# Fitting an antibody to a charged edge of a tRNA-binding domain

How does a binder grip a surface where lysines, arginines and glutamates lie among methionines and leucines? Covering nonpolar side chains releases water, but burying a charge without a partner costs energy. This site on the tRNA-binding domain of the phenylalanine–tRNA ligase beta subunit from Nitratidesulfovibrio vulgaris poses that problem to an antibody Fv.

Target: FDAIEPIVVGHVVSRERHPEADKLSVCKVDVGQGEPLDIVCGAPNVAAGQRVPVALVGTTMPGGMVIKKAKLRGQPSHGMICSERELGLGEDHDGIMVLPESFRIGARLV

Starting design: VH: QITLKESGPTLVKPTQTLTLTCTVSGFLVANYWINWIRQPPGKALEWLGVILYFDLKLYNAAFMSRLTITKDNSKNQVVLTMNNMDPVDTATYYCARGGWEENPEQFGYWGQGTLVTVSS VL: DIQMTQSPSSLSASVGDRVTITCKASQDVSDDLAWYQQKPGKAPKLLIYDASNRFTGVPDRFSGSGYGTDFTFTISSLQPEDIATYFCQQSKGDPITFGQGTKLEIK

This is the structural model for those sequences.
């Protein structure tokens, strides 16, 4: 199975309310690869300072979904911040998964 | 060959719940954002909502109290449920998607549409 | 909601004419604007995405321009098969909204 595409530890550098869509957040997320990624997130619990699982563009998720570069309400999104359910780790889908700060930015998650 | 097709009842009575199914082929619903849009006869299109990759849903605030969009990846289907139908909800209902090369919220691929009439 | 206002609401022109339709957004939508053609009884067809890019298979007589609030859609030389209603659509604001349409007829 081991050809798992990288889901990596990210650090939410900034989170702003999407200027045109109240349920969306515009985030900058450091994944240890230079410039932080722009990611639009719909989870109610996303906040600056969090460690989060990030599926990079090109990642195939459990269930076969491939993460694509996109615009969402005019804002670029270059990855996805994942929930427990999206990772196959639990049933929680109402928010993103928050990781302990001990997780190193850019480390691959299994 | 990318296709989308809406199916469901064409006549509902006021107060009833409408359920429409969008069945797609040529792509996996898991990989695309599926929108529902309607067009009352002779009027402008109205965007109803979208279901994204991970069951993240955005609904038009005007309809969100009555509207549910769900996705079944195993059946390659997206389902619209709209409660408490009223004659003003008479419209042609479409499911649609964009493309990643273009803009996923500007819709290059539409179903043929299904007319839903709401009357006593 | 962002209002999309088209001008004119209807238009009559001859084959070969240059046709121009405008769309004004009630607030800035950057280039997040699309143009559609719709014939009676049919689903809309995407012609222009992100204000100025032709969708796959769209003839080069169709073009779009604009940024922010003021947008223009042009048919450089009208053909008989271009009889339709044309709509703009913005995707920057929530909800997504559409113009009321411009009905194009041949004289």
């Amino acid at each position: 199975f081991d050809a798992i595409e990288p889901i990596v530890v990210g650090h939410v550098v900034s989170r702003e309310r999407h200027p045109e869509a109240d349920k969306l957040s515009v985030c900058k997320v450091d994944v240890g690869q230079g410039e932080p990624l722009d990611i639009v997130c719909g989870a109610p619990n996303v906040a600056a300072g969090q460690r989060v699982p990030v599926a990079l563009v090109g990642t195939t998720m459990p269930g076969g979904m491939v993460i694509k570069k996109a615009k969402l309400r005019g804002q670029p999104s270059h990855g996805m911040i994942c929930s427990e359910r999206e990772l196959g780790l639990g049933e929680d889908h109402d928010g993103i998964m928050v990781l302990p700060e001990s997780f190193r930015i850019g480390a691959r998650l299994v | 060959q990318i296709t989308l097709k809406e199916s469901g009842p064409t006549l509902v009575k006021p107060t009833q719940t409408l359920t429409l199914t969008c069945t797609v082929s040529g792509f996996l619903v898991a990989n695309y954002w599926i929108n529902w849009i309607r067009q009352p006869p002779g009027k402008a299109l109205e965007w109803l909502g979208v279901i994204l990759y991970f069951d993240l849903k955005l609904y038009n605030a005007a309809f969100m109290s009555r509207l549910t969009i769900t996705k079944d990846n195993s059946k390659n289907q997206v389902v619209l449920t709209m409660n408490n139908m009223d004659p003003v909800d008479t419209a042609t209902y479409y499911c649609a998607r964009g493309g990643w090369e273009e803009n996923p919220e500007q819709f290059g691929y539409w179903g043929q549409g299904t007319l839903v009439t709401v009357s006593s | 909601d962002i209002q999309m206002t088209q001008s004119p609401s209807s238009l009559s022109a001859s084959v070969g004419d240059r046709v121009t339709i405008t769309c004004k957004a009630s607030q800035d939508v950057s280039d997040d604007l699309a143009w559609y053609q719709q014939k009676p009884g049919k689903a809309p067809k995407l012609l222009i995405y992100d204000a100025s890019n032709r969708f796959t298979g769209v003839p080069d007589r169709f073009s779009g321009s604009g940024y922010g609030t003021d947008f223009t859609f042009t048919i450089s030389s009208l053909q008989p098969e271009d009889i339709a209603t044309y709509f703009c659509q913005q995707s920057k604001g929530d909800p997504i909204t559409f113009g009321q349409g411009t009905k194009l007829e041949i004289k």

Every structure and outcome here is a computed prediction, with nothing measured experimentally. Numbering is sequential along each chain. Binder residues are marked heavy or light, and all others belong to the target. The parent is the best design so far.

## Heavy N31V/Y53F

Problem: Heavy N31 hydrogen-bonds to the V66 backbone, and heavy Y53 rests against M65. What happens when both lose their polar groups?

Solution: Predicted affinity decreases. Heavy F53 contacts M65 and M80, while heavy V31 only grazes G64 and M65. The lost hydrogen bond is a plausible cause, though either replacement could contribute.

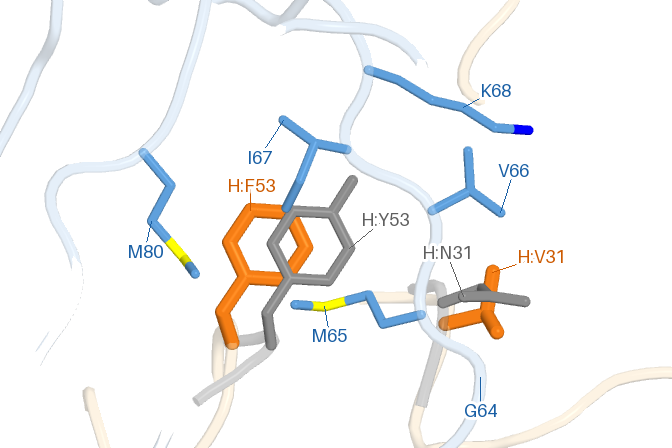
Heavy N31V/Y53F near M65, V66 and M80, with old side chains gray, new ones orange and target residues blue. Here and below, any dashes link polar atoms that lie close in one sampled model; the discussion ignores those that don't recur across predictions.

## Light S91E/D94Y

Problem: Light S91 brushes R73 and G74. Light D94 forms a salt bridge with R73, touches A21 and shares a backbone hydrogen bond with E20. Can the loop carry its acid at position 91 instead?

Solution: The design ranks far lower. Its pose is too uncertain to read, so blaming the removal of an R73 partner is conjecture.

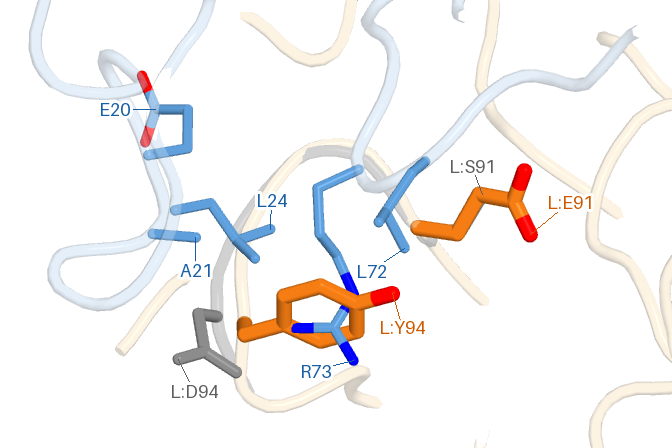
Light S91E/D94Y laid onto the parent's pose, beside E20, A21 and R73.

## Heavy F54H/L58D

Problem: In CDR-H2, heavy F54 skims R85 and heavy L58 lies against L24. How do more polar side chains fare?

Solution: The pair is predicted to be severely damaging, and no reliable pose emerges. Aspartate may suit nonpolar L24 poorly, but its effect cannot be separated from the histidine's.

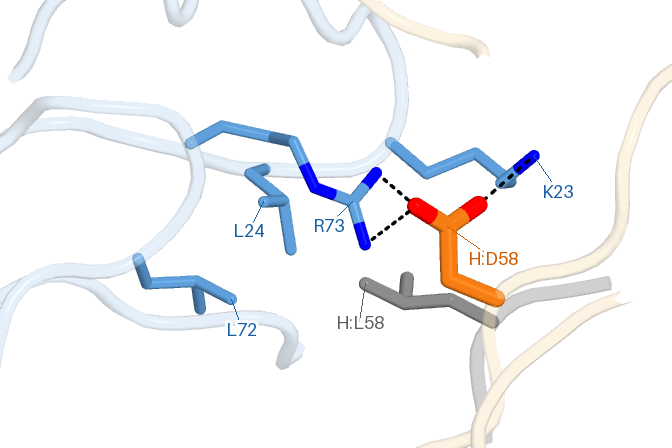
Heavy L58D beside L24 and L72.

## Light D50I

Problem: Light D50, in CDR-L2, forms a salt bridge with K71. What is that bridge worth?

Solution: Predicted affinity is essentially unchanged, and the parent stays. Isoleucine makes no lasting target contact. Light D31 and light D32 also pair with K71, which probably makes a third acid dispensable.

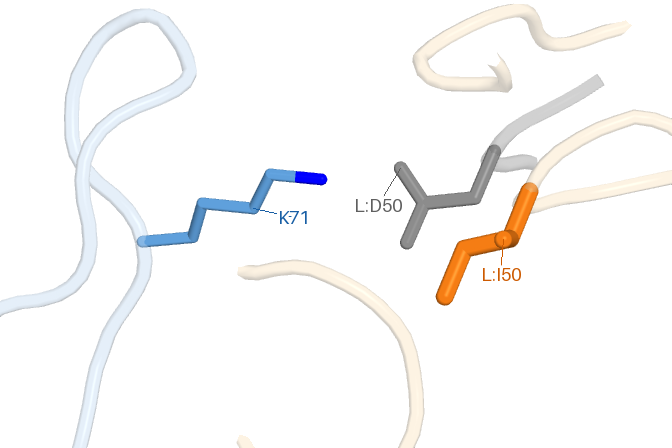
Light D50I beside K71.

## Heavy F54W/light S91Y

Problem: Heavy F54 only just reaches R85, as light S91 does R73 and G74. What do larger side chains bring?

Solution: Together they are predicted to destabilize the complex. Tryptophan meets C41, G42 and M80, while tyrosine stays marginal. Heavy W100 loses A70 and light D94 loses A21, so the added bulk may shift the fit.

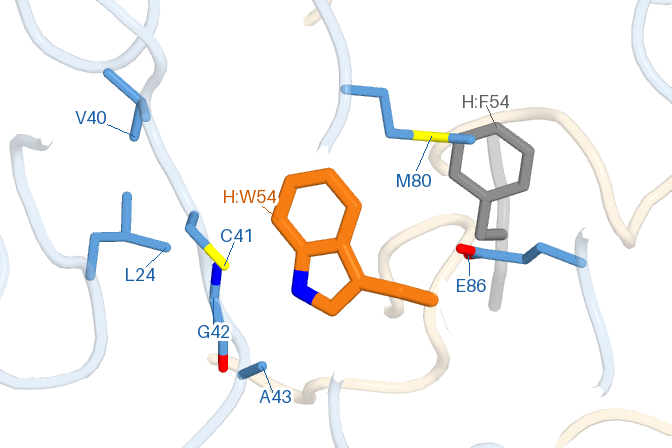
Heavy F54W near C41, G42 and M80.

## Heavy D55T

Problem: Heavy D55, in CDR-H2, pairs with R85 and leans on H93. Can neutral threonine take its place?

Solution: This design ranks lower. Threonine hydrogen-bonds to E86 instead, while heavy W33 loses A70 and light D50 loses K71. Its branched shape or new partner may pull the interface out of register.

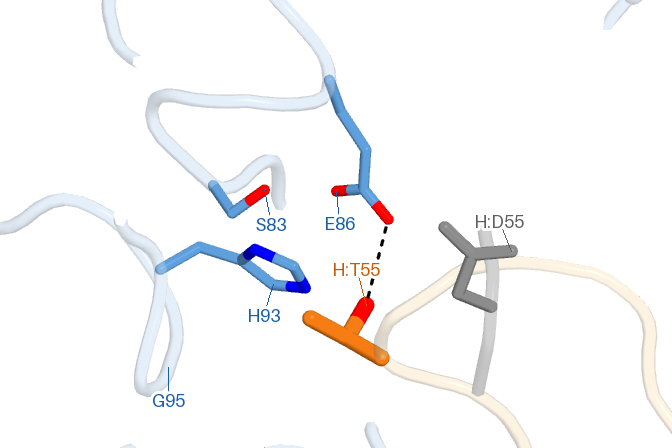
Heavy D55T near E86 and H93, with the parent laid onto the new pose.

## Heavy N103W

Problem: Heavy N103, in CDR-H3, makes glancing contact with K71. What does a large ring do here?

Solution: The replacement is predicted to be damaging. Tryptophan finds no stable partner. Heavy E102 gains contacts with K69 and K71, but heavy W100 leaves K68 and A70, and light D94 loses its E20 bond. The loop probably rearranges around a ring that adds little.

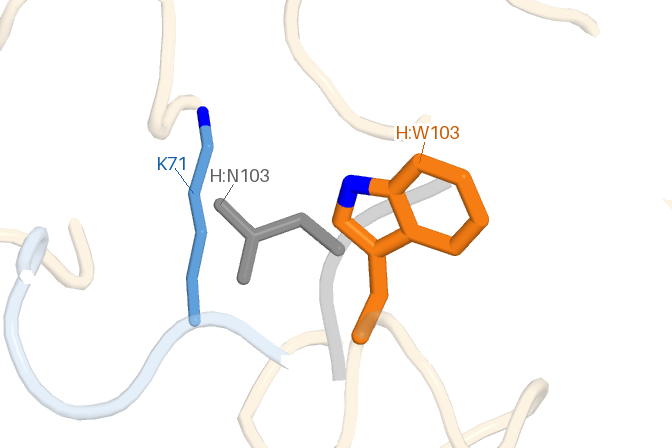
Heavy N103W beside K71.

## Heavy A30M/light K92D

Problem: Heavy A30, in CDR-H1, scarcely reaches M65, and light K92, in CDR-L3, lies against E20. What follows from lengthening one and reversing the other's charge?

Solution: Predicted affinity increases, and this design becomes the parent. Methionine settles onto G64 and M65, whereas light D92 sits near the like charge of E20. Better nonpolar packing may outweigh that repulsion, but neither replacement is tested alone.

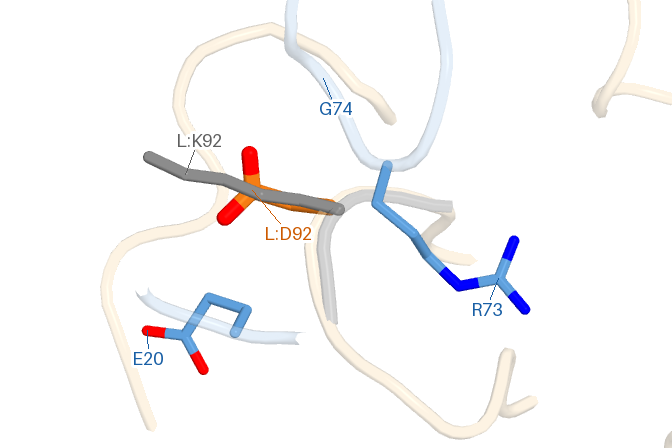
Light K92D near E20, R73 and G74.

## Heavy P104T

Problem: Heavy P104 grazes K71. How does CDR-H3 respond to losing its proline?

Solution: The replacement is predicted to be advantageous and is carried forward. Threonine still only grazes K71, but heavy Y32 gains packing with K68, heavy L58 with L72 and heavy E102 with K69, while heavy W100 releases K68 and A70. The benefit seems indirect, perhaps from a freer backbone.

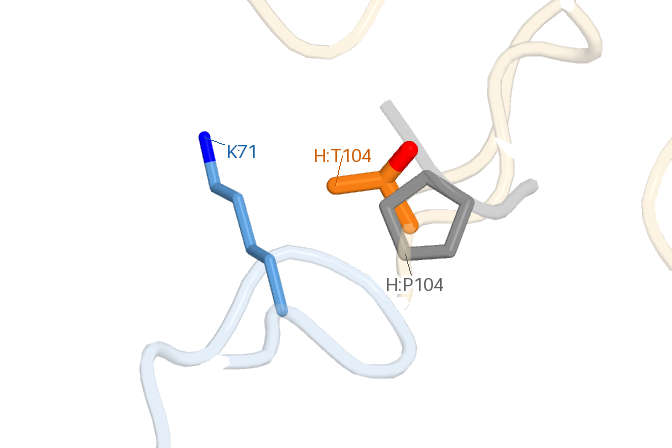
Heavy P104T beside K71.

## Heavy F54W/light D32L

Problem: Heavy F54 now nestles against M65, M80 and E86, and light D32 pairs with K71. What does more hydrophobic bulk achieve?

Solution: The design ranks lower. Tryptophan keeps M80 and E86 but loses M65, and leucine touches G74 instead of K71. Salt bridges from heavy D55 and light D31 also disappear. Poorer packing, reduced charge pairing or both could be responsible.

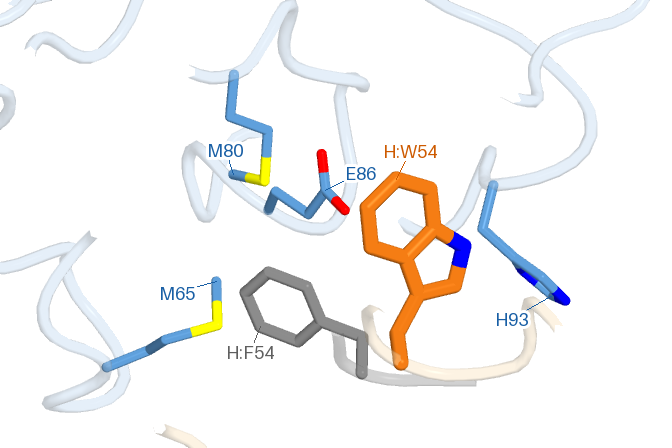
Heavy F54W among M65, M80 and E86.

## Heavy Y32K

Problem: Heavy Y32, in CDR-H1, lies along K68 and hydrogen-bonds to it. Can lysine serve here?

Solution: Predicted affinity decreases. The new positive charge sits close to K68, and heavy N103 loses contacts with K69 and A70. Losing the tyrosine's packing and hydrogen bond probably matters, with repulsion a possible further cost.

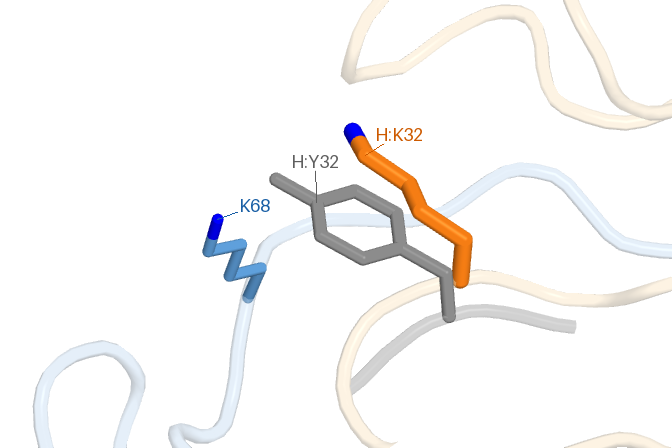
Heavy Y32K beside K68.

## Light D94Y

Problem: Light D94 still engages E20, A21 and R73. What does tyrosine do without an accompanying replacement?

Solution: It is predicted to destabilize the complex. The ring rests on R73, but the aspartate's interactions vanish. R73 also loses its packing with heavy W47 and its bridge to heavy E105, suggesting that the aspartate positions it for several partners.

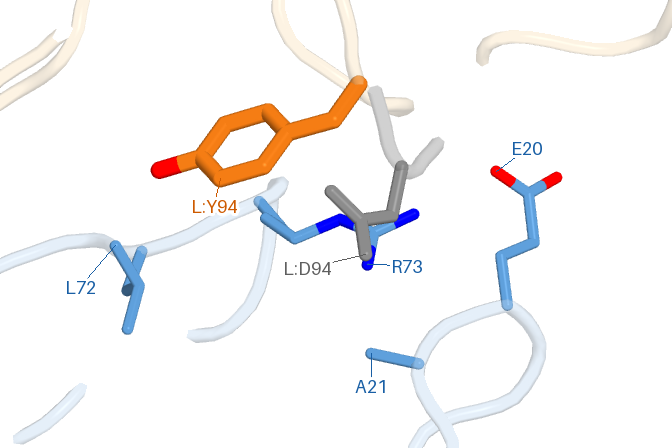
Light D94Y near E20, A21 and R73.

## Heavy M30F/Y32E

Problem: Heavy M30 covers G64 and M65, and heavy Y32 holds K68. What if the first becomes aromatic and the second acidic?

Solution: The combination is predicted to be damaging. Phenylalanine keeps the same partners and glutamate bridges to K68, yet heavy N103 loses its backbone bonds to K69 and K71. A charge pair may be a poor substitute for tyrosine, although phenylalanine could share the blame.

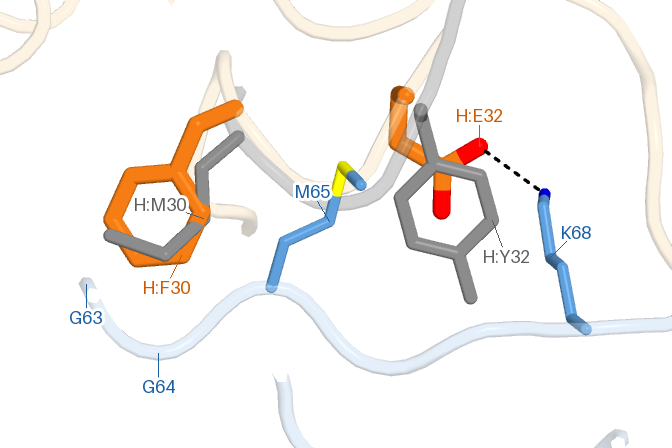
Heavy M30F/Y32E near G64, M65 and K68.

## Heavy D55N

Problem: Heavy D55 pairs with R85. What happens when its charge goes but its shape remains?

Solution: Asparagine is predicted to be tolerated, ranking about level, and the parent is kept. Only faint contact with R85 survives. The bridge thus seems dispensable, and threonine's earlier cost may reflect shape, though that was in a different parent.

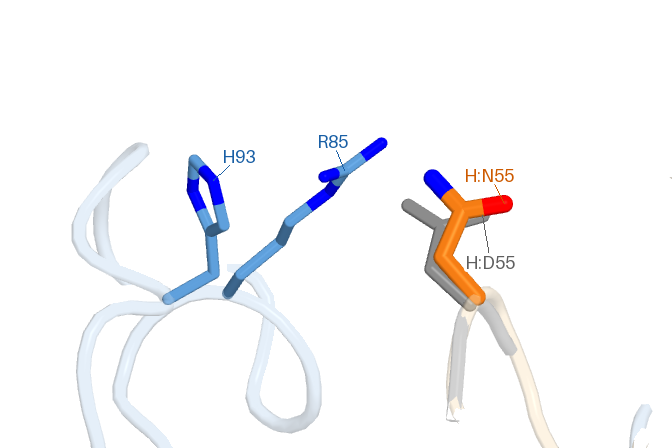
Heavy D55N beside R85 and H93.

## Heavy L52D

Problem: Heavy L52, in CDR-H2, sits against L72. Can an acid of similar size stand in?

Solution: Predicted affinity decreases sharply. Aspartate holds no steady contact, and heavy W33 loses A70 and K71. The two leucines probably form part of a water-excluding core where a charge is costly.

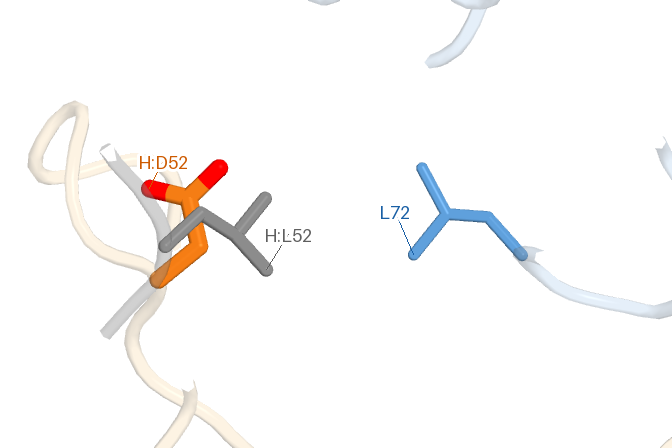
Heavy L52D beside L72.

## Light D32T

Problem: Light D32, in CDR-L1, forms a salt bridge with K71. How does a small neutral residue compare?

Solution: The design ranks about the same and is not adopted. Threonine touches G74, as leucine did, and other nearby acids may satisfy K71. This hints, without proof, that tryptophan was the costlier half of heavy F54W/light D32L.

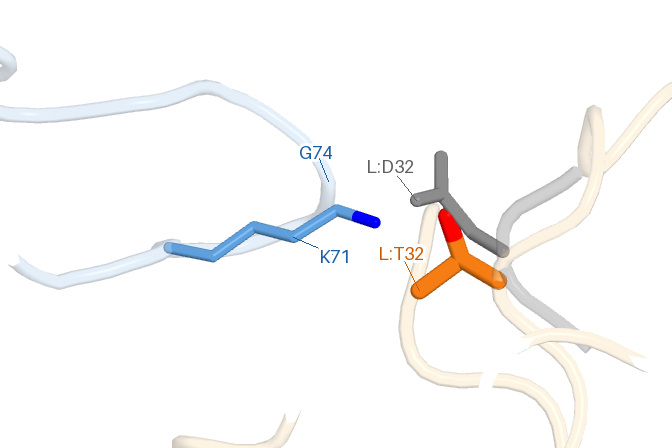
Light D32T near K71 and G74.

## Heavy N31V

Problem: Heavy N31 retains its hydrogen bond to the V66 backbone. What does valine do on its own?

Solution: It is predicted to destabilize the complex greatly. Valine makes no persistent contact, and its neighbours heavy M30, heavy Y32 and heavy W33 lose packing with G64, K68 and K71, respectively. The asparagine's bond likely aligns CDR-H1 along the target strand.

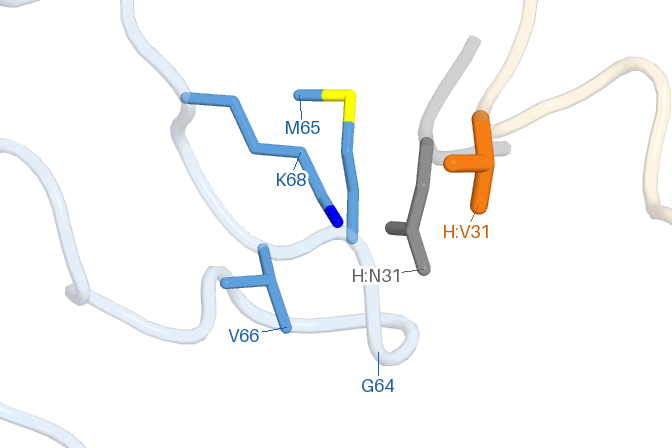
Heavy N31V near G64, M65, V66 and K68.

## Heavy L56D

Problem: Heavy L56, in CDR-H2, now only brushes G42. What does aspartate do in place of this leucine?

Solution: The replacement is predicted to stabilize the complex and is kept. Aspartate lies near the like charge of E86, heavy Y53 gains I67, and heavy E102 loses a bridge to K69. These contacts do not clearly explain the gain.

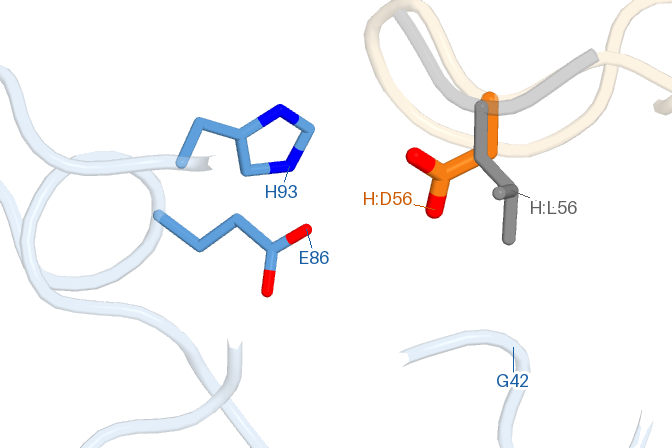
Heavy L56D near G42, E86 and H93.

## Heavy A30M/L56D/P104T/light K92D

The best design overall carries these four replacements. It ranks far higher than the start, and its interface is predicted with confidence.

Final design: VH: QITLKESGPTLVKPTQTLTLTCTVSGFLVMNYWINWIRQPPGKALEWLGVILYFDDKLYNAAFMSRLTITKDNSKNQVVLTMNNMDPVDTATYYCARGGWEENTEQFGYWGQGTLVTVSS VL: DIQMTQSPSSLSASVGDRVTITCKASQDVSDDLAWYQQKPGKAPKLLIYDASNRFTGVPDRFSGSGYGTDFTFTISSLQPEDIATYFCQQSDGDPITFGQGTKLEIK

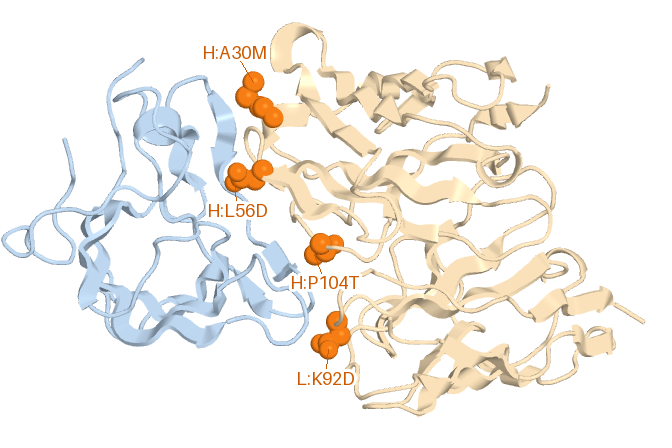
The final complex, with the target pale blue, the binder pale orange and side chains that differ from the start as orange spheres.

What does this target want from a binder? The predictions favor a close fit along its stretch from G64 to G74. In CDR-H1, that means asparagine at heavy 31 to bond with the V66 backbone and tyrosine at heavy 32 against K68, with methionine at heavy 30 a plausible help. Around L72 they favor nonpolar side chains, most clearly heavy L52, supported by heavy W33 and heavy L58. The rings of heavy Y53 and heavy F54 cover M65 and M80.

Among charge pairs, the predictions favor keeping light D94 at R73, alongside heavy E105, whereas single bridges to K71 or R85 appear expendable. They also prefer threonine to proline at heavy 104 and aspartate to leucine at heavy 56, apparently for indirect reasons. They disfavor aspartate at heavy 52, valine at heavy 31, threonine at heavy 55 and large rings at heavy 103 or light 94. Every design that puts a charge at heavy 32 or replaces heavy F54 also ranks lower, though most of that evidence comes from paired replacements.